# Nanobody swaps against a DUF739 domain-containing protein

The target is a DUF739 domain-containing protein: MDYDLLKVKMKKNKVTYETMAKLLGLTLNGFANKINRTNSSGFYVDEANLIRQKLNLSQEEAFTIFFNN

The starting nanobody, numbered sequentially along its chain, is: QVQLVESGGGSVQAGGSLRLSCAASGNTSSLYLMGWFRQGPGKEREGVASIFISDGSAYYTDSVKGRFTISQDNAKNTIYLQMNSLKPEDTAMYFCAGLGKGSYVSANMKNADYWGRGTQVTVSS

This is the structural model for those sequences.
């Protein structure tokens, strides 16, 4: 499981890894580890809540990114 | 800690409606996501619907879209599942579940922090 759709949505919304990391209170490497699943189980629910609001994800997009994986 | 209590289950004829409630008590300010799961006879438990508490954004599995509606009343710390056009395949034990801060969402809600004991829904043909 990975976050390919999340990466696509970030690119479309011109939100950098740095910007998202700051939003989540993570270092740039901490965010990269989460979104790439490197040494990480992924995002916590509070992080997912912030991400979906930042990117204005549709209900189906958020489901695919956070629940179907 | 949070306690979840479901109500509203029962028996109904196909085509009928039921409304489930799940009241949360305890440290409810820690909840970010709540939802409904169901488990039919001999089947694995499956997600039905979920809702982000902060803004009411709702998500549904394909088999219930257009028939079921999840909603919330934050003043009562309660979520609802309005189930319309019920089919025999909707027969299941319905469970309320909740996810708090620091829980992973990417795995699915099967490992939710909090679960109710369930309420039975039986739909006869």

All structures and binding effects here are computed, not measured.

## 1. Phe52→Tyr

With Phe52→Tyr in CDR2, the nanobody is expected to be a weaker binder than the starting design. Neither version can be placed reliably on the target, so contacts cannot explain the drop. Phe52 stays.

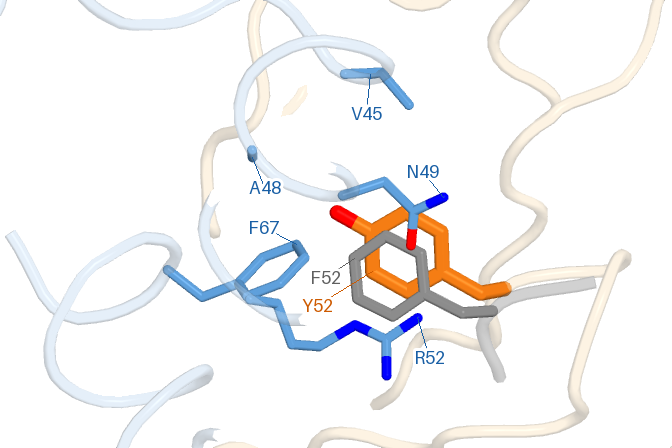
Phe52→Tyr near target Val45, Ala48, Asn49, Arg52 and Phe67, with the old side chain in gray, the new one in orange and the target's residues in blue. Throughout, dashed lines are the polar contacts of just the one model drawn; only those that persist from model to model count as bonds in the text.

## 2. Phe52→Trp

Phe52→Trp is expected to make a much stronger binder, and this becomes the best design so far. The nanobody now has a definite position, with Trp52 resting against the target's helical residues Val45, Ala48, Asn49 and Arg52. The broad indole ring probably covers this patch more fully than the single ring of Phe or Tyr.

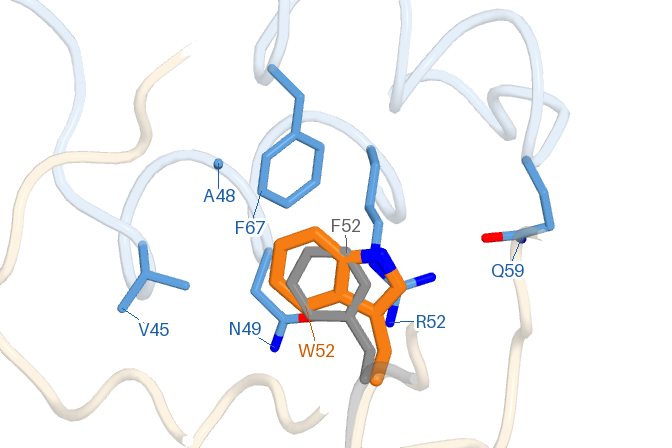
Phe52→Trp beside target Val45, Ala48, Asn49, Arg52, Gln59 and Phe67.

## 3. Gly102→Ile

A much weaker binder is expected from Gly102→Ile in CDR3, so the swap is dropped. The backbone of Gly102 hydrogen-bonds to target Asp46, whereas Ile102 only grazes target Tyr44. The nanobody's Tyr32 and Tyr104 also lose contact with target Asn49 and Gly42, respectively. A branched side chain may prevent a loop shape that glycine allows.

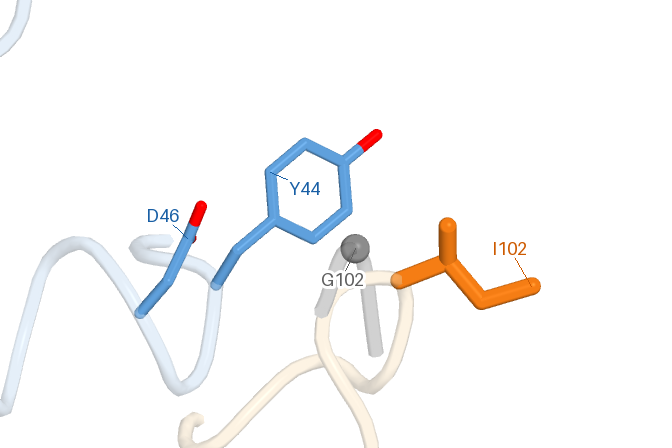
Gly102→Ile with target Tyr44 and Asp46.

## 4. Val105→Ser

Val105→Ser, also in CDR3, gives what is expected to be a stronger binder, and it is carried forward. Both residues pair their backbone with that of target Phe43 and touch target Phe66 and Phe67. Serine gives up contact with target Val45 but adds hydrogen bonds to the backbone of Phe43 and Phe66. Its small hydroxyl seems well placed to satisfy polar groups that valine cannot.

Elsewhere, the nanobody's Trp52 gains a hydrogen bond to target Gln59, its Tyr59 meets that same glutamine, and its Ser106 reaches target Met1. Its Met109 leaves target Phe67.

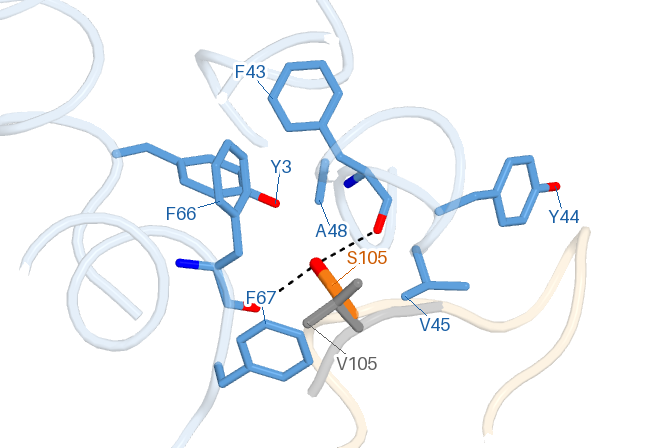
Val105→Ser among target Phe43, Val45, Phe66 and Phe67.

## 5. Ser54→Asn

After Ser54→Asn in CDR2, the nanobody is expected to bind about as well as the best design so far. Ser54 hydrogen-bonds to target Asn49, and Asn54 bonds to target Arg52 instead. Trading one polar contact for another appears to be an even exchange, and serine is retained.

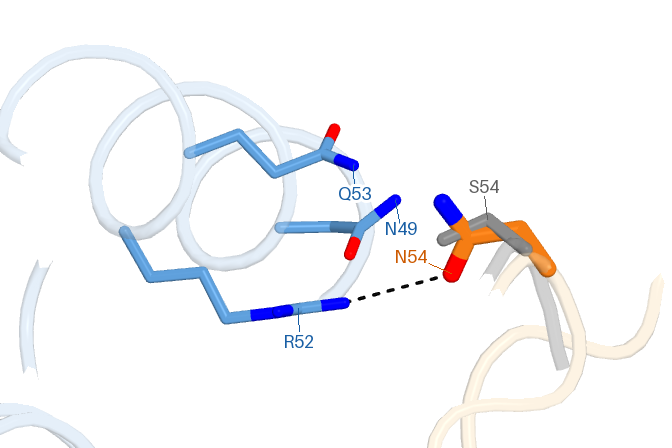
Ser54→Asn near target Asn49, Arg52 and Gln53.

## 6. Ser50→Gly/Ser103→Asp

Together, Ser50→Gly/Ser103→Asp are expected to produce a much weaker binder, and neither is kept. In CDR2, Ser50 lies against target Phe63, while glycine has no lasting contact. In CDR3, Asp103 preserves serine's backbone hydrogen bond with target Val45.

The nanobody's Trp52 and Ser57 lose their contacts with target Gln59, and its Tyr59 leaves target Glu60. New hydrogen bonds, from its Ala58 backbone to target Gln59 and from its Tyr104 to target Tyr44, apparently do not compensate. Neither swap can be singled out as the cause.

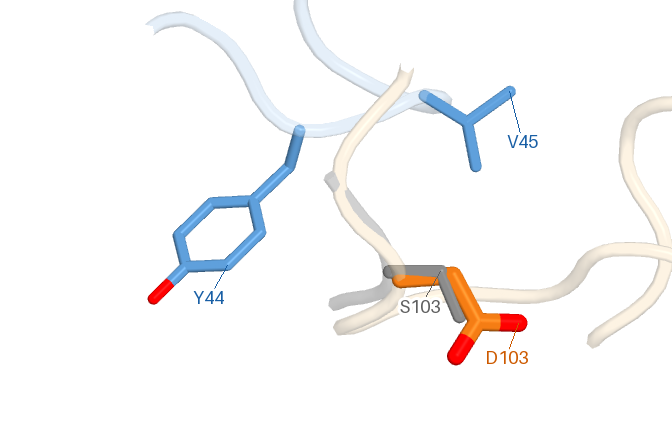
Ser103→Asp beside target Tyr44 and Val45.

## 7. Ser103→Tyr

The Ser103→Tyr variant is expected to be a much weaker binder and is set aside. Serine's backbone hydrogen bond with target Val45 disappears, and tyrosine merely brushes target Tyr44 and Val45. The nanobody's Gly102 loses its bond to target Asp46, and its Ser105 lets go of target Phe66. In this version of CDR3, the ring seems to unsettle a whole stretch of the loop.

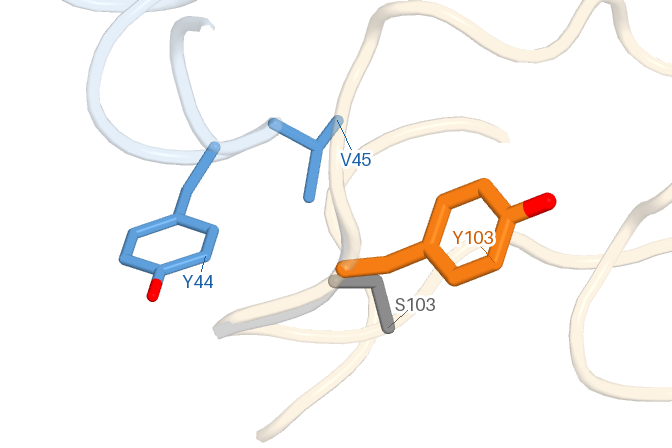
Ser103→Tyr beside target Tyr44 and Val45.

## 8. Trp52→Ile

Trp52→Ile is expected to leave a much weaker binder, so tryptophan stays. Trp52 touches target Val45, Ala48, Asn49, Arg52 and Phe67 and hydrogen-bonds to target Gln59. With isoleucine, no dependable binding arrangement emerges. Being hydrophobic is apparently not enough, as isoleucine lacks both the wide ring and its NH donor.

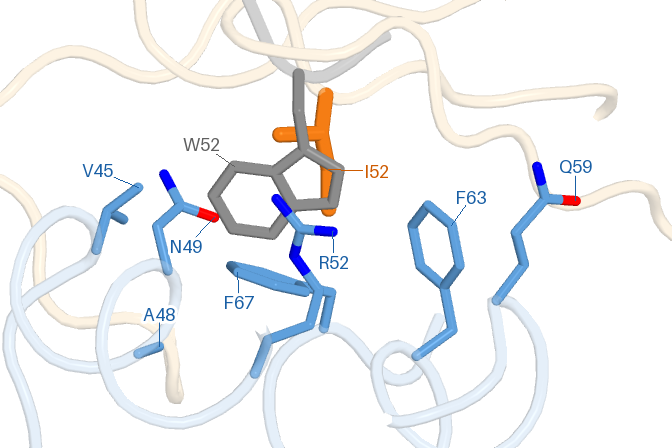
Trp52→Ile with target Val45, Ala48, Asn49, Arg52, Gln59 and Phe67.

## 9. Ser57→Lys/Tyr104→Asp

The pair Ser57→Lys/Tyr104→Asp is expected to yield a stronger binder, and both swaps enter the best design so far. In CDR2, Lys57 sits against target Gln59, as serine does. In CDR3, Tyr104 leans on target Ser41, Gly42 and Tyr44, whereas Asp104 only skims target Gly42, Phe43 and Tyr44. The nanobody's Ser105 gains contact with target Val45 and stops resting on Phe66.

These contacts do not explain the gain, and the credit cannot be divided between the swaps.

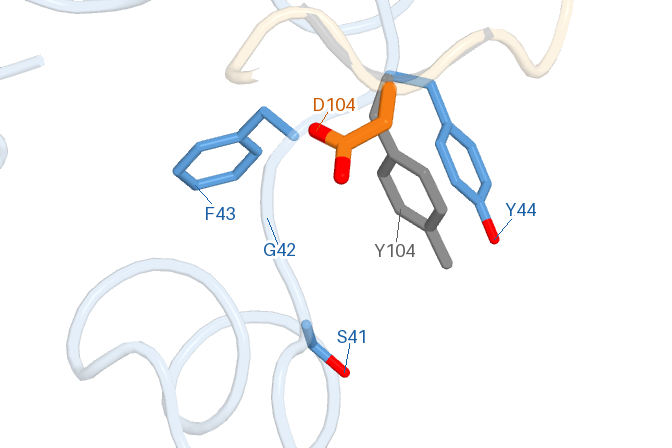
Tyr104→Asp near target Ser41, Gly42, Phe43 and Tyr44.

## 10. Ser103→Tyr

Made alongside Lys57 and Asp104, Ser103→Tyr is expected to give a stronger binder and is adopted. This time tyrosine keeps the backbone hydrogen bond with target Val45 and also nestles against that residue. The nanobody's Asp104 gains a hydrogen bond to the backbone of target Gly42, and its Met109 returns to target Phe67. Its Ser105 trades contact with Val45 for Phe66, while its Ser106 loses a backbone bond with that phenylalanine.

The contrast with trial 7 shows how much context matters. Replacing the bulky Tyr104 next door may have made room for a ring at 103, although position 57 has changed too.

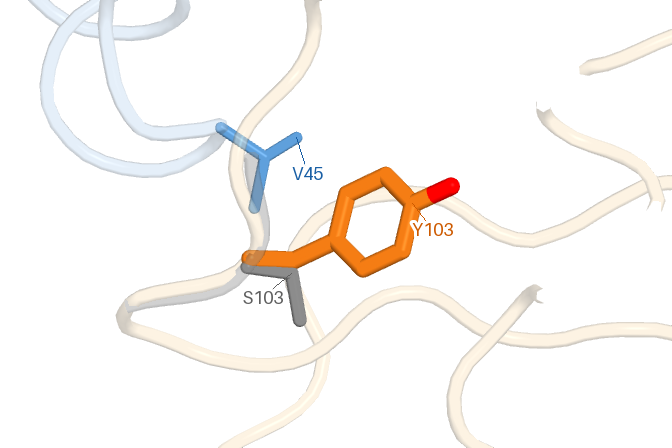
Ser103→Tyr with target Val45.

## 11. Ser105→Tyr

With Ser105→Tyr, the expectation is a much weaker binder, and serine remains. Tyrosine keeps the backbone pairing with target Phe43 and touches target Val45 and Ala48 as well as Phe66 and Phe67. However, serine's additional hydrogen bonds to the Phe43 and Phe66 backbone vanish. The nanobody's Asp104 gains contact with target Tyr44, but its Ser54 loses a bond to target Arg52. Extra bulk seems a poor substitute for a well-placed hydroxyl.

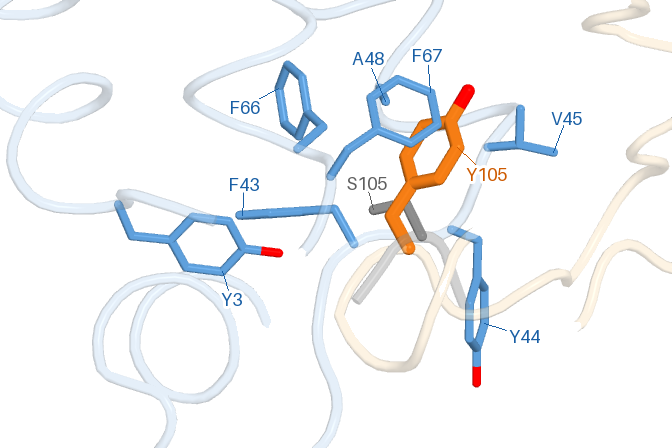
Ser105→Tyr among target Phe43, Val45, Ala48, Phe66 and Phe67.

## 12. Tyr59→Lys

Tyr59→Lys in CDR2 is expected to make a much weaker binder and is discarded. The nanobody's Tyr59 lies across target Gln59, Glu60 and Phe63, and with lysine the complex can no longer be modelled reliably. A positive charge might seem to suit Glu60, but the flat ring probably matters more.

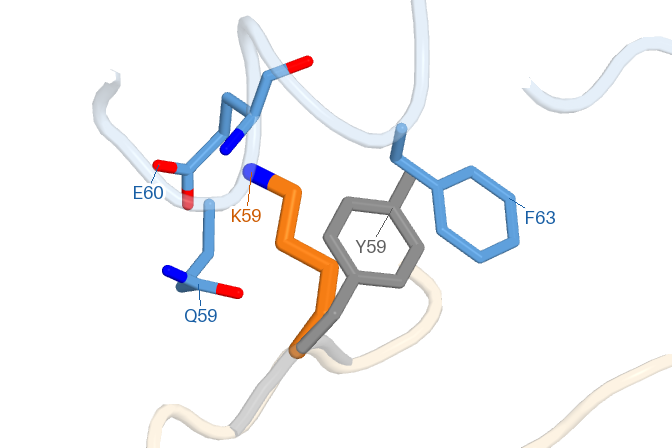
Tyr59→Lys, with the variant laid onto the earlier design's pose, near target Gln59, Glu60 and Phe63.

## 13. Asn108→Gly

Asn108→Gly in CDR3 leaves expected binding essentially unchanged, so asparagine is kept. Asn108 has only glancing contact with target Asn69, as glycine does with target Phe67 and Asn68. The nanobody's Tyr103 stops resting on target Val45, at no evident cost. Position 108 appears peripheral.

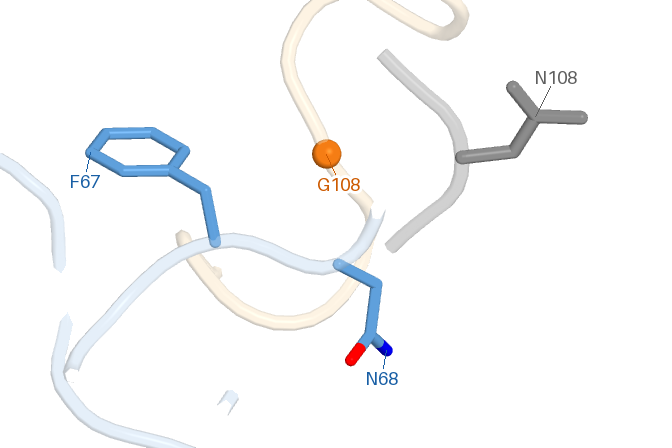
Asn108→Gly, with the old binder laid onto the new pose, near target Phe67 and Asn68.

## 14. Trp52→Phe

Restoring the starting residue through Trp52→Phe is expected to give a much weaker binder, so Trp52 is retained. Phenylalanine still touches target Asn49, Arg52 and Phe67, but misses Val45 and Ala48 and cannot hydrogen-bond to Gln59.

The nanobody's Ser54 and Ala58 gain bonds to target Gln53 and Gln59, respectively, while its Tyr59 and Tyr103 slip off target Gln59 and Val45. Even with the other swaps in place, the site seems to need the larger ring.

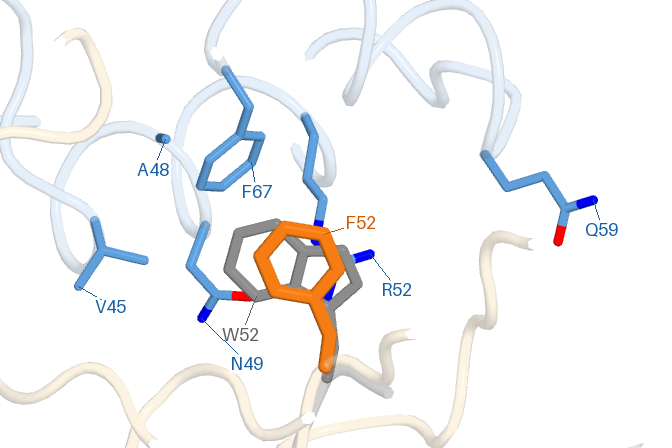
Trp52→Phe beside target Val45, Ala48, Asn49, Arg52, Gln59 and Phe67.

## 15. Asp104→His

A much weaker binder is expected with Asp104→His, which is not taken forward. Asp104 touches target Ser41 and Gly42 and hydrogen-bonds to the Gly42 backbone. Histidine touches Ser41 and Tyr44 but lacks that bond, and the nanobody's Tyr103 no longer lies against target Val45. As in trial 7, neighboring rings at 103 and 104 may be hard to accommodate.

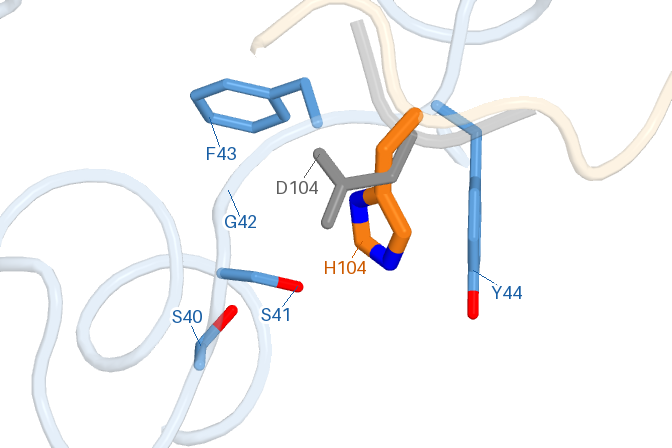
Asp104→His near target Ser41, Gly42 and Tyr44.

## 16. Ser105→Asn

The nanobody carrying Ser105→Asn is expected to be a much weaker binder, and the swap is dropped. Of serine's contacts, only the backbone pairing with target Phe43 survives. The nanobody's Asp104 also loses its bond to target Gly42, though its Ser106 picks up target Ser41. Polarity alone seems insufficient, perhaps because the longer amide cannot sit where the hydroxyl does.

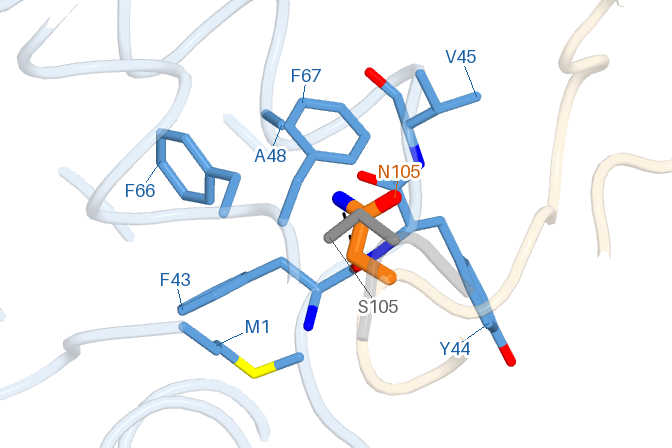
Ser105→Asn among target Phe43, Val45, Phe66 and Phe67.

## 17. Lys57→Asn

Lys57→Asn is expected to result in a weaker binder, so lysine stays. Both residues touch target Gln59, and asparagine adds a hydrogen bond to it. The nanobody's Ser106 also gains a bond to the backbone of target Gly42. The contacts leave this decline unexplained, a reminder that more hydrogen bonds need not improve a design.

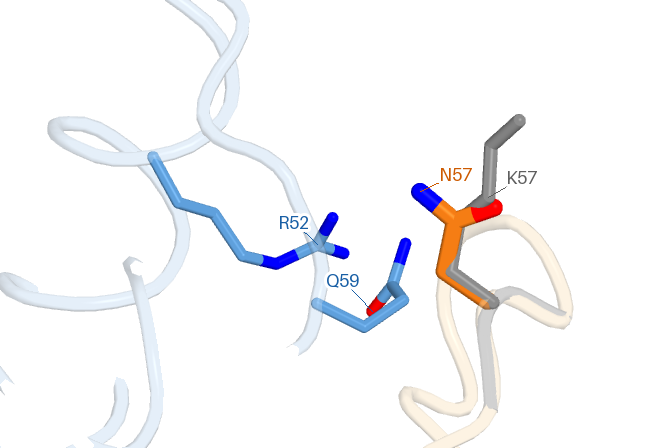
Lys57→Asn near target Arg52 and Gln59.

## 18. Ala107→Lys

With Ala107→Lys in CDR3, the design is expected to be a comparable binder, and alanine is retained. Ala107 has no persistent contact, and lysine only just reaches target Asn68. The nanobody's Ser106 again bonds to the backbone of target Gly42, without apparent benefit. This side chain probably lies at the rim of the interface.

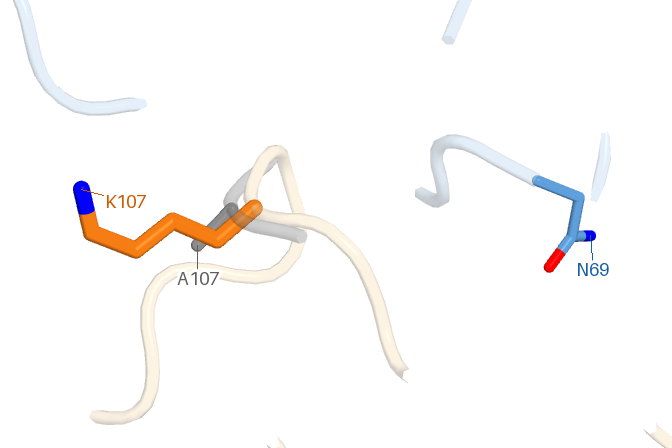
Ala107→Lys near target Asn69.

## 19. Tyr59→Arg

Tyr59→Arg is expected to make a much weaker binder and is not kept. In place of tyrosine's contacts with target Gln59, Glu60 and Phe63, there is no trustworthy binding position at all. As with lysine, a flexible, positively charged side chain seems unable to replace the ring.

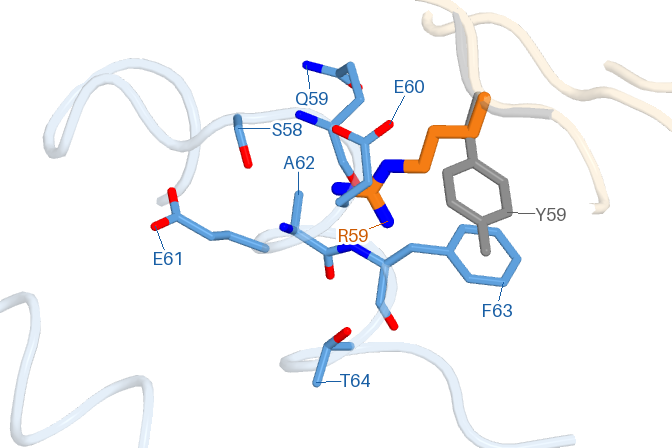
Tyr59→Arg, with the variant laid onto the earlier design's pose, near target Gln59, Glu60 and Phe63.

## What the predictions favor

The best design overall comes from trial 10 and carries Phe52→Trp/Ser57→Lys/Ser103→Tyr/Tyr104→Asp/Val105→Ser. It has a confidently modelled interface and is expected to be a much stronger binder than the start.

Its sequence is: QVQLVESGGGSVQAGGSLRLSCAASGNTSSLYLMGWFRQGPGKEREGVASIWISDGKAYYTDSVKGRFTISQDNAKNTIYLQMNSLKPEDTAMYFCAGLGKGYDSSANMKNADYWGRGTQVTVSS

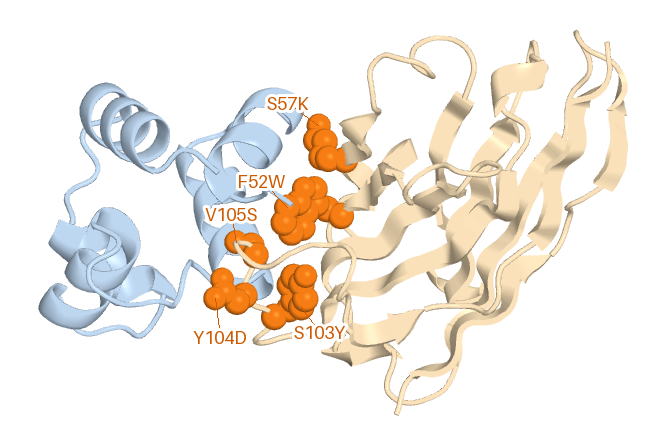
The whole final complex, with the target in pale blue, the nanobody in pale orange and side chains that differ from the start as orange spheres.

In CDR2, the predictions favor two aromatic anchors. Trp52 covers the target's Val45, Ala48, Asn49, Arg52 and Phe67 and bonds to its Gln59, while Tyr59 spans target Gln59, Glu60 and Phe63. Position 54 accepts serine or asparagine, and lysine is preferred to asparagine at 57. The nanobody's Asp55 and framework Lys65 form salt bridges with target Arg52 and Glu60, respectively, though neither was varied.

In CDR3, they favor side chains that preserve hydrogen bonds involving the backbone. Gly102 bonds to target Asp46, Tyr103 to Val45, Asp104 to Gly42, and Ser105 to Phe43 and Phe66. That suggests glycine at 102, a compact acceptor at 104 and a small hydroxyl at 105, with tyrosine at 103 helping only once Asp104 and Lys57 are present. Positions 107 and 108 tolerate the swaps tried.

The predictions argue against smaller side chains at 52, positive residues in place of Tyr59, bulk at 102, adjacent rings at 103 and 104, and anything larger than serine at 105.